# Antibody variants against a DUF4339 domain-containing protein

The target is a DUF4339 domain-containing protein from Xanthomonas citri.

Target sequence: MTQWYYADAQRQRQGPVDTDTLRAHLTQGIVDRSSLVWREGLAQWVALHEVEGELGFGGAAPAAVPEASGPMPADATR

Starting Fv, numbered sequentially along each chain: VH: EVQLVQSGAEVKKPGSSVKVSCKASGYTFTSKDMHWVRQAPGQGLEWIGYINPKDGNTKYAQKFQGRVTLTSDKSTSTAYMELSSLRSEDTAVYYCARALGQGQGFDVWGQGTTVTVSS VL: DIQMTQSPSSLSASVGDRVTITCRASEHIYNFLSWYQQKPGKVPKLLIYNAKILLEGVPSRFSGSGSGTDFTLTISSLQPEDVATYYCQHNFLTDYTFGQGTRLEIK

Computed backbone of the complex, before any changes:
Amino acid sequence: MTQWYYADAQRQRQGPVDTDTLRAHLTQGIVDRSSLVWREGLAQWVALHEVEGELGFGGAAPAAVPEASGPMPADATR
Amino acid sequence: EVQLVQSGAEVKKPGSSVKVSCKASGYTFTSKDMHWVRQAPGQGLEWIGYINPKDGNTKYAQKFQGRVTLTSDKSTSTAYMELSSLRSEDTAVYYCARALGQGQGFDVWGQGTTVTVSS
Amino acid sequence: DIQMTQSPSSLSASVGDRVTITCRASEHIYNFLSWYQQKPGKVPKLLIYNAKILLEGVPSRFSGSGSGTDFTLTISSLQPEDVATYYCQHNFLTDYTFGQGTRLEIK
């Protein structure tokens, strides 16, 4: 399970949190697309928008799956 | 070539303020954080804080919170550190230093600015 | 926050010696650790970042190791020009605290 650190609005390091929690923080405005985030494997802190694919948006298909299995457009929207 | 050139030495009285400038050249000023570090005579390095020149966001070491203000001017590629309510223990060499990346070390340093606080 | 403890505070060694300097963080900082060299009368110079990566132009006799809380700077064969004070620094974003320094001299 990926563990993320992030900088809050007061530039304090927060975390670790999982990907779902980080995504919720974005939705709630606790972080924004320019907020610095980091997970093990990244050489430096990056803006959240640079890892949008890992967070399940930024060009990802909608998350809803129309069928129980089979070929899938697993999608996120916004 | 990347350079950070700082303003000249200052002699100040206790209770006054000092503002040190740091002019950057040879790279995109807004692409990297600028840090400030001081070194009292015979002592080690002490981190003061940083500014992100792109958006003006700052973070200060707790010790300096309330006395330090970091600013920058994109049009002149210059960062500034202002330290107020000076005391004799603020006598030090003050450095600006560019961060290599976010959460990485400081790869380019200014030449240092000596600030002497004496009565 | 995070305290950085260097040891030893000073040491003397002979040219050709293997020298090790250690740095301990009070919290887990992964690989967010840098090493600096400051020669007398000079500005600090970055040697190593991300605990182990040599900055371009730094002699290969310098190396860094460790992760988490315990880190080591090694000089494999001490040279006369390595006389300096060495500092570690954590860079785990919130603050950028330096160790107290290690003064290295030649016997």

All structures and outcomes here are computed predictions, not experimental measurements.

## Heavy-chain K59Q+Q104T and light-chain E56D

In the starting design, the initial template, heavy-chain K59 lies against target R11, while Q104 touches target Q44 and hydrogen-bonds to the A43 backbone. Light-chain E56 has no stable contact.

For binding, this mutant is predicted to be neutral, and the template stays. The binder shifts, Q59 hydrogen-bonds to target Q12 and the Q10 backbone, and T104 loses contact. Gains and losses may cancel.

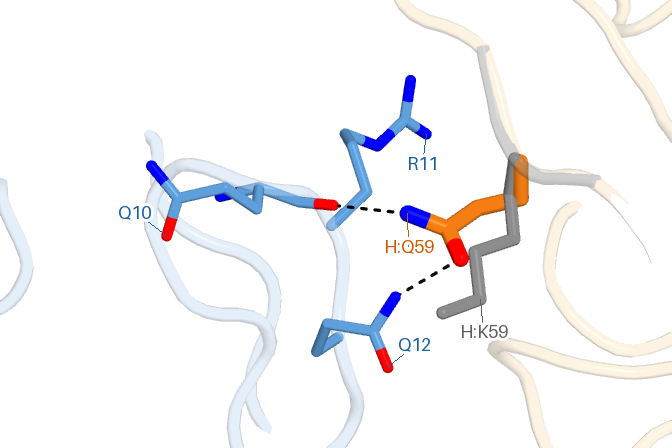
Heavy-chain K59Q near target Q10, R11 and Q12, with the old binder overlaid on the new pose (old side chain gray, new orange, target blue). These views use one predicted model apiece and draw its polar contacts as dashes; some don't hold up in repeat predictions, and the text doesn't count them.

## Light-chain E56D

E56, in CDR-L2, makes no lasting target contact. E56D alone is a probable wash and is not kept. Aspartate retains the charge and likewise engages nothing.

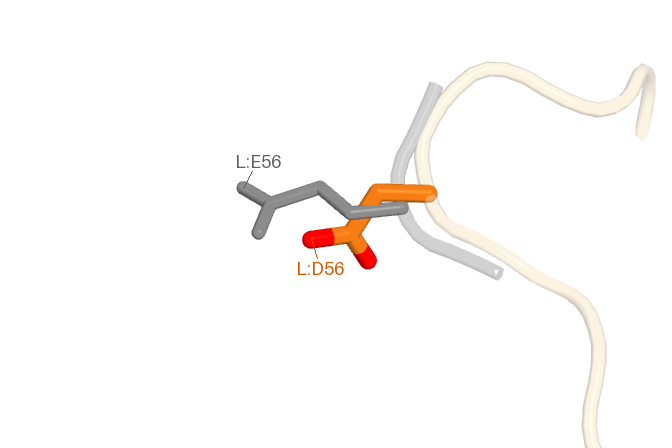
Light-chain E56D, with no target residue close enough to draw.

## Heavy-chain K59Y and light-chain N50I+F92A

Heavy-chain K59 contacts target R11. Light-chain N50 hydrogen-bonds to the target A43 backbone, and F92 rests against target Y5, R13 and W45, its backbone bonding to R13.

Binding-wise, the mutant is predicted to be severely impaired and is discarded. It has no reliable placement. Isoleucine cannot form asparagine's side-chain bond, and alanine offers neither bulk nor charge, but no single change can be blamed.

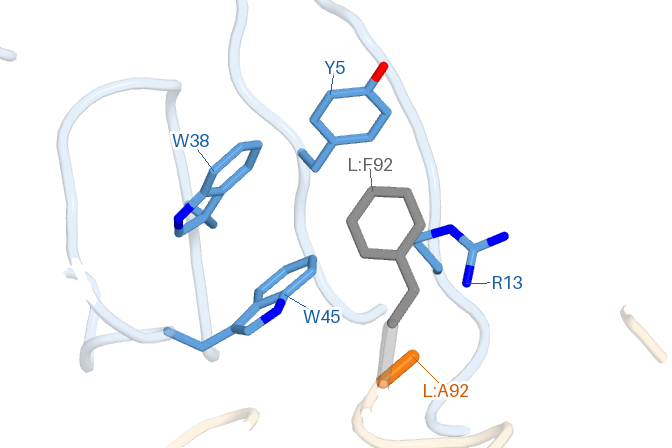
Light-chain F92A overlaid on the earlier pose, with target Y5, R13, W38 and W45.

## Heavy-chain Q102F

Q102, in CDR-H3, lies against target L36 and W45 and uses its backbone to bond to Q44 and the W45 backbone.

If Q102F is introduced, binding is expected to weaken, so the template stays. The mutant cannot be placed confidently. Although the neighboring target residues are hydrophobic, a rigid phenyl ring may be too bulky here.

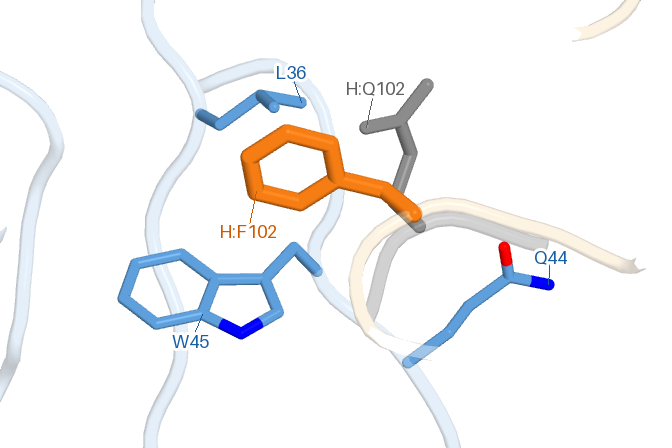
Heavy-chain Q102F overlaid on the earlier pose, with target L36, Q44 and W45.

## Heavy-chain Q104T and light-chain E56D+F92D

Heavy-chain Q104 contacts target A43 and Q44. Light-chain E56 is free, and F92 meets target Y5, R13 and W45.

The predicted outcome is a large gain in binding, and this mutant becomes the template. The binder repositions, and D92 forms a salt bridge with target R13 and a hydrogen bond to W45. T104 touches target Q44, D56 grazes P71, and heavy-chain Q102 gains a bond to R11, while the bonds to the A43 backbone disappear. A carboxylate suits arginine and the indole NH of tryptophan, and the other changes appeared in neutral mutants. F92D is therefore the likeliest cause, though it is not tested alone.

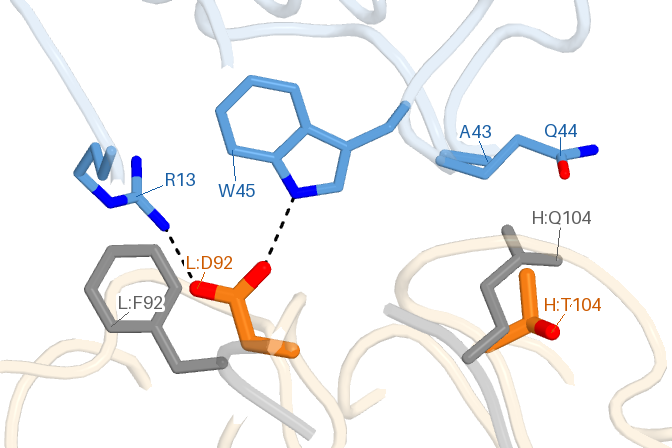
Light-chain F92D and heavy-chain Q104T near target R13, A43, Q44 and W45, with the old binder overlaid on the new pose.

## Light-chain K52P+I53V+L93R

K52 has no stable contact, I53 touches target A68 and S69, and L93 sits against target A7, R13 and W45.

Predicted affinity is greatly diminished versus the template, which stays. No dependable pose emerges. Arginine at 93 may be repelled by target R13, and proline could distort CDR-L2.

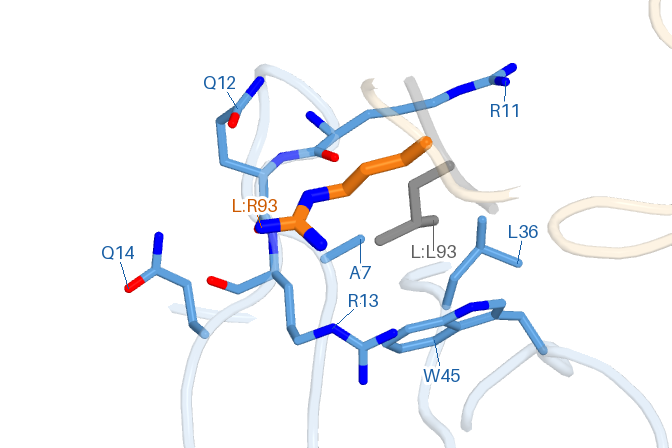
Light-chain L93R overlaid on the earlier pose, with target residues including A7, R11, R13 and W45.

## Heavy-chain Q102P

Q102 now hydrogen-bonds to target R11, alongside its contacts with L36 and W45.

For binding, Q102P is predicted to be highly detrimental and is dropped. Proline loses the R11 bond but keeps the hydrophobic contacts and the backbone bond to W45. The contacts explain little of so large a loss; the ring may constrain CDR-H3 unfavorably.

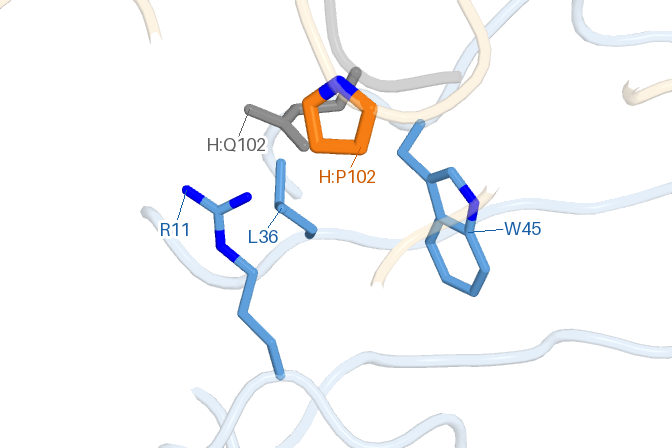
Heavy-chain Q102P with target R11, L36 and W45.

## Light-chain Y30N+L55A+D56E

Y30 hydrogen-bonds to target Y5 and lies against Y5, R13 and W38. L55 and D56 only brush target P71.

The mutant is a probable major impairment and is not kept. In a shifted pose, N30 touches only target W38, A55 is free, and E56 skims A74 and D75. Light-chain D92 also loses its bond to target W45. Removing the well-connected tyrosine is the most plausible cause, although it is not isolated.

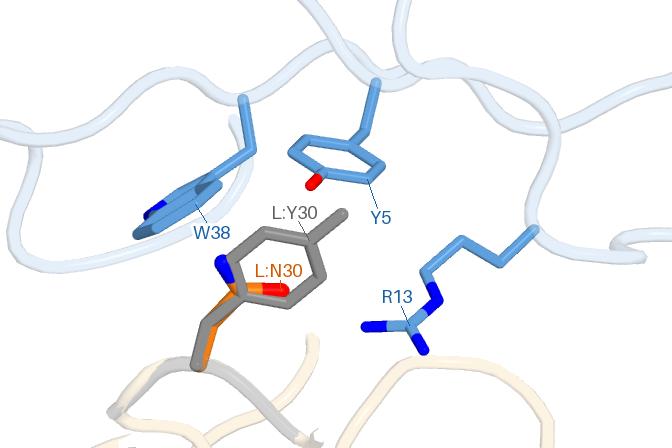
Light-chain Y30N near target Y5, R13 and W38, with the old binder overlaid on the new pose.

## Heavy-chain N57T+Q102P and light-chain N91P

Heavy-chain N57 and light-chain N91 have no persistent contacts, whereas heavy-chain Q102 engages target R11, L36 and W45.

Binding-wise, the mutant is predicted to be badly impaired, and the template stays. The binder moves, T57 and P91 remain unengaged, and P102 again keeps target L36 and W45 without R11. Q102P could account for the result, given its effect alone.

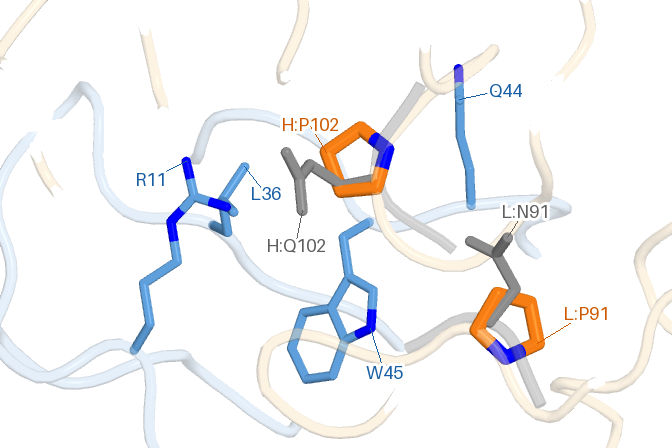
Heavy-chain Q102P and light-chain N91P with target R11, L36, Q44 and W45.

## Heavy-chain Q102L and light-chain Y30F+D92W

Heavy-chain Q102 bonds to target R11 and the W45 backbone. Light-chain Y30 bonds to target Y5, and D92 to R13 and W45.

If these changes are introduced, binding is expected to weaken sharply, so they are set aside. All those polar interactions vanish as the binder shifts. L102 still touches target L36 and W45, F30 meets Y5, W38 and E40, and W92 spreads over Y5, R13, W38 and W45, with a backbone bond to R13. Added hydrophobic surface apparently cannot replace the salt bridge and hydrogen bonds.

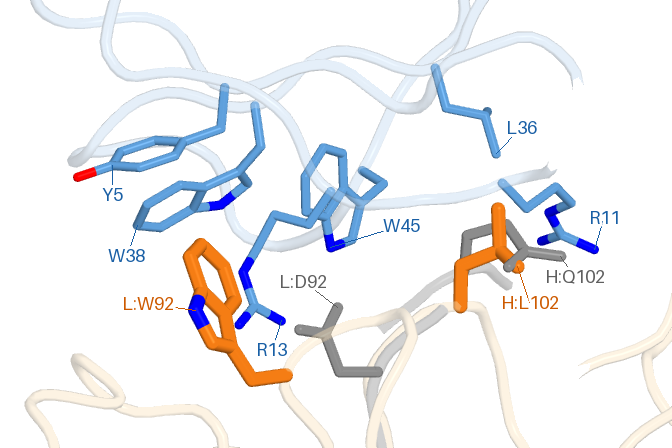
Heavy-chain Q102L and light-chain D92W with target Y5, R11, R13, L36, W38 and W45.

## Heavy-chain Q102T

Q102 contacts target L36 and W45 and bonds to R11 and the W45 backbone.

The predicted outcome is a gain in binding, and Q102T joins the template. Threonine keeps target L36, W45 and the backbone bond but gives up the R11 bond, which thus seems dispensable. Light-chain L93 gains contact with target R11, while I53 leaves S69. A compact side chain may fit better here, provided it avoids proline's backbone restriction.

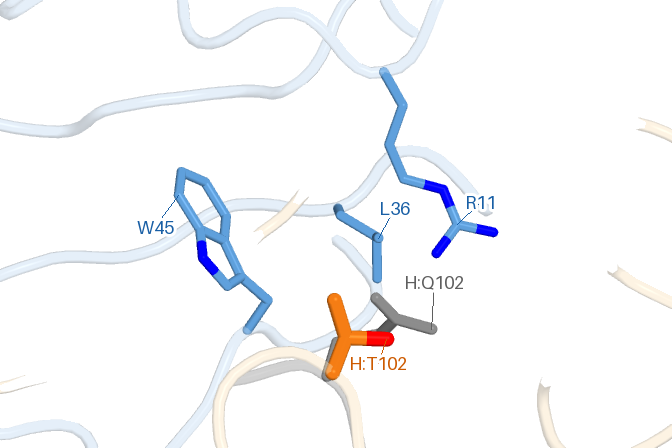
Heavy-chain Q102T with target R11, L36 and W45.

## Heavy-chain Y50W and light-chain N50Q+L93W

Heavy-chain Y50 lies against target R11 and hydrogen-bonds to it. Light-chain N50 touches target A43, and L93 contacts A7, R11, R13 and W45.

Predicted affinity falls far below that of the template, which stays. The binding mode is unresolved. Every change enlarges a contacting side chain, so crowding is a reasonable explanation.

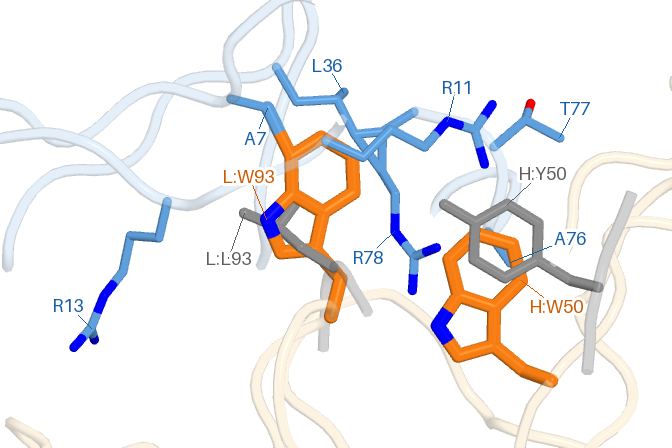
Light-chain L93W and heavy-chain Y50W with target residues including A7, R11, R13 and L36.

## Heavy-chain G101W+G103E and light-chain L55D

Heavy-chain G101 grazes target Q44, and G103 grazes A43 and W45. Light-chain L55 has no stable contact.

For binding, the mutant is predicted to be strongly detrimental and is dropped. No convincing pose is found. The glycines flanking T102 may supply the flexibility and clearance that CDR-H3 needs, though their role is not separated from L55D.

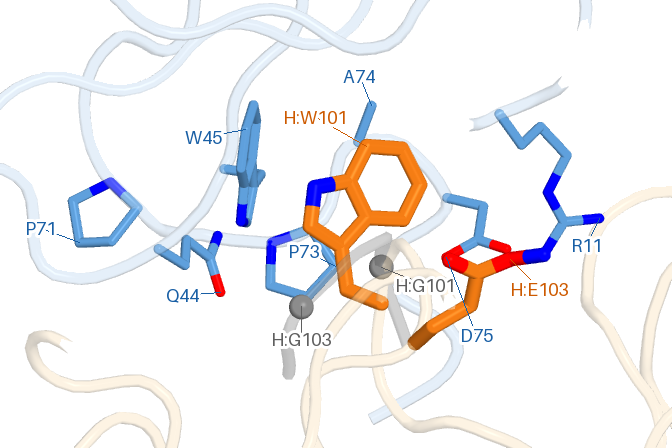
Heavy-chain G101W+G103E with target residues including R11, Q44 and W45.

## Heavy-chain K59S+L100I and light-chain D56G

Heavy-chain K59 bonds to the target Q10 backbone, and L100 brushes M72. Light-chain D56 brushes target P73.

The mutant is a probable wash and is not carried forward. S59 and I100 lose contact, while G56 still skims target P73. The lost interactions appear to contribute little.

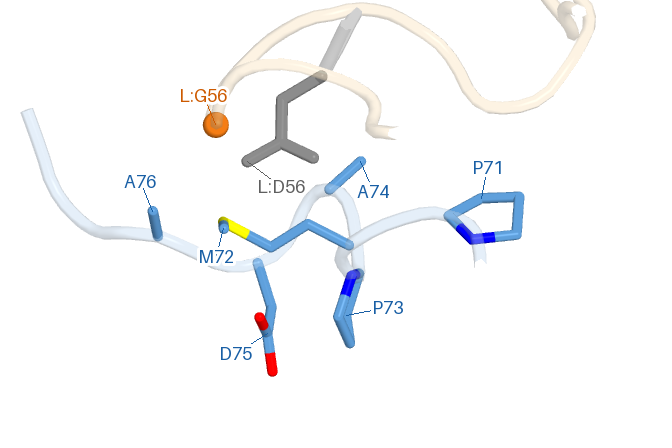
Light-chain D56G with target P71 through A76.

## Heavy-chain Y50K and light-chain Y30L+D56F

Heavy-chain Y50 holds target R11. Light-chain Y30 contacts target Y5, R13 and W38, and D56 lightly meets P73.

Binding-wise, the mutant is predicted to be greatly impaired, and the template stays. K50 puts positive charge beside target R11, whose salt bridge with heavy-chain D33 disappears. L30 loses target W38 and the Y5 hydrogen bond. Repulsion and the missing tyrosines probably outweigh the new contacts of F56 with target M72, T77 and R78.

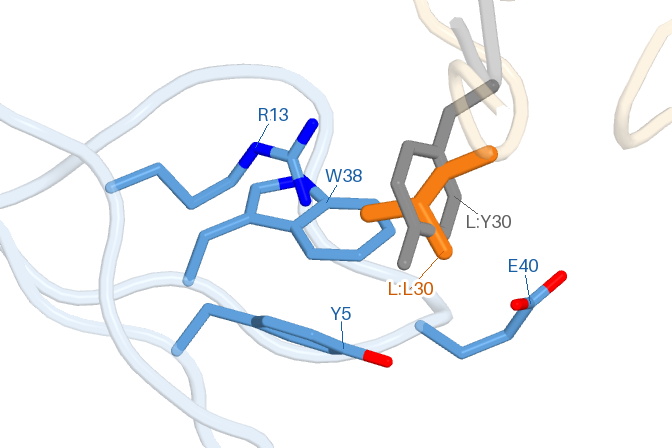
Light-chain Y30L with target Y5, R13, W38 and E40.

## Heavy-chain Y50D

Y50 offers its ring and a hydrogen bond to target R11, which also pairs with heavy-chain D33.

If Y50D is introduced, binding is expected to weaken greatly, and it is not kept. D50 forms a salt bridge with target R11, but the binder shifts, the D33 bridge is lost, and light-chain Y30 leaves target R13. Aspartate seems merely to exchange salt bridges while sacrificing the ring's support of the arginine.

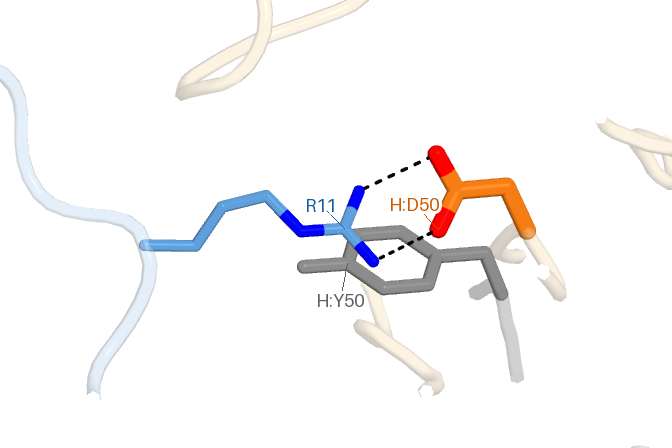
Heavy-chain Y50D with target R11.

## What the target wants from a binder

The best design carries heavy-chain Q102T+Q104T and light-chain E56D+F92D. It has a confidently modelled interface and is predicted to bind far better than the start.

Final sequence: VH: EVQLVQSGAEVKKPGSSVKVSCKASGYTFTSKDMHWVRQAPGQGLEWIGYINPKDGNTKYAQKFQGRVTLTSDKSTSTAYMELSSLRSEDTAVYYCARALGTGTGFDVWGQGTTVTVSS VL: DIQMTQSPSSLSASVGDRVTITCRASEHIYNFLSWYQQKPGKVPKLLIYNAKILLDGVPSRFSGSGSGTDFTLTISSLQPEDVATYYCQHNDLTDYTFGQGTRLEIK

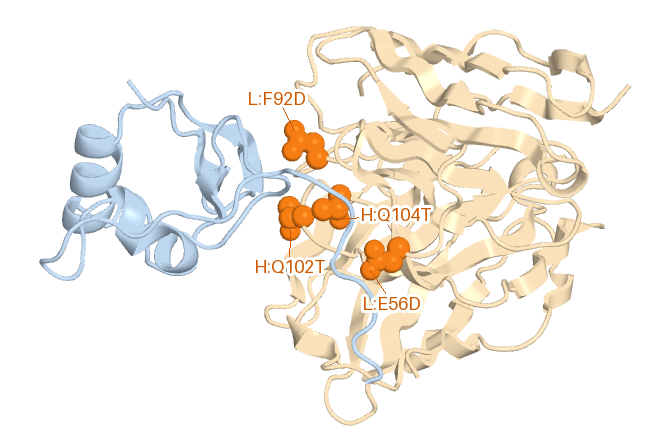
The final complex, with the target pale blue, the binder pale orange and side chains differing from the start as orange spheres.

The predictions favor an acidic partner for each of the target's central arginines, with an aromatic ring alongside: heavy-chain D33 and Y50 for R11, and light-chain D92 and Y30 for R13. Y30 also bonds to target Y5, and with light-chain F32 it covers W38. Target W45 is best served by a hydrogen bond from D92, hydrophobic contact from light-chain F32 and L93, and a compact threonine at heavy-chain 102 that bonds to its backbone and touches L36. Heavy-chain 59 and light-chain 56 appear tolerant.

The predictions disfavor phenylalanine or proline at heavy-chain 102 and aspartate in place of heavy-chain Y50. Evidence from combined changes also argues against positive charge near the target arginines, replacing light-chain Y30 or D92, enlarging light-chain L93, and adding bulk at heavy-chain G101 and G103.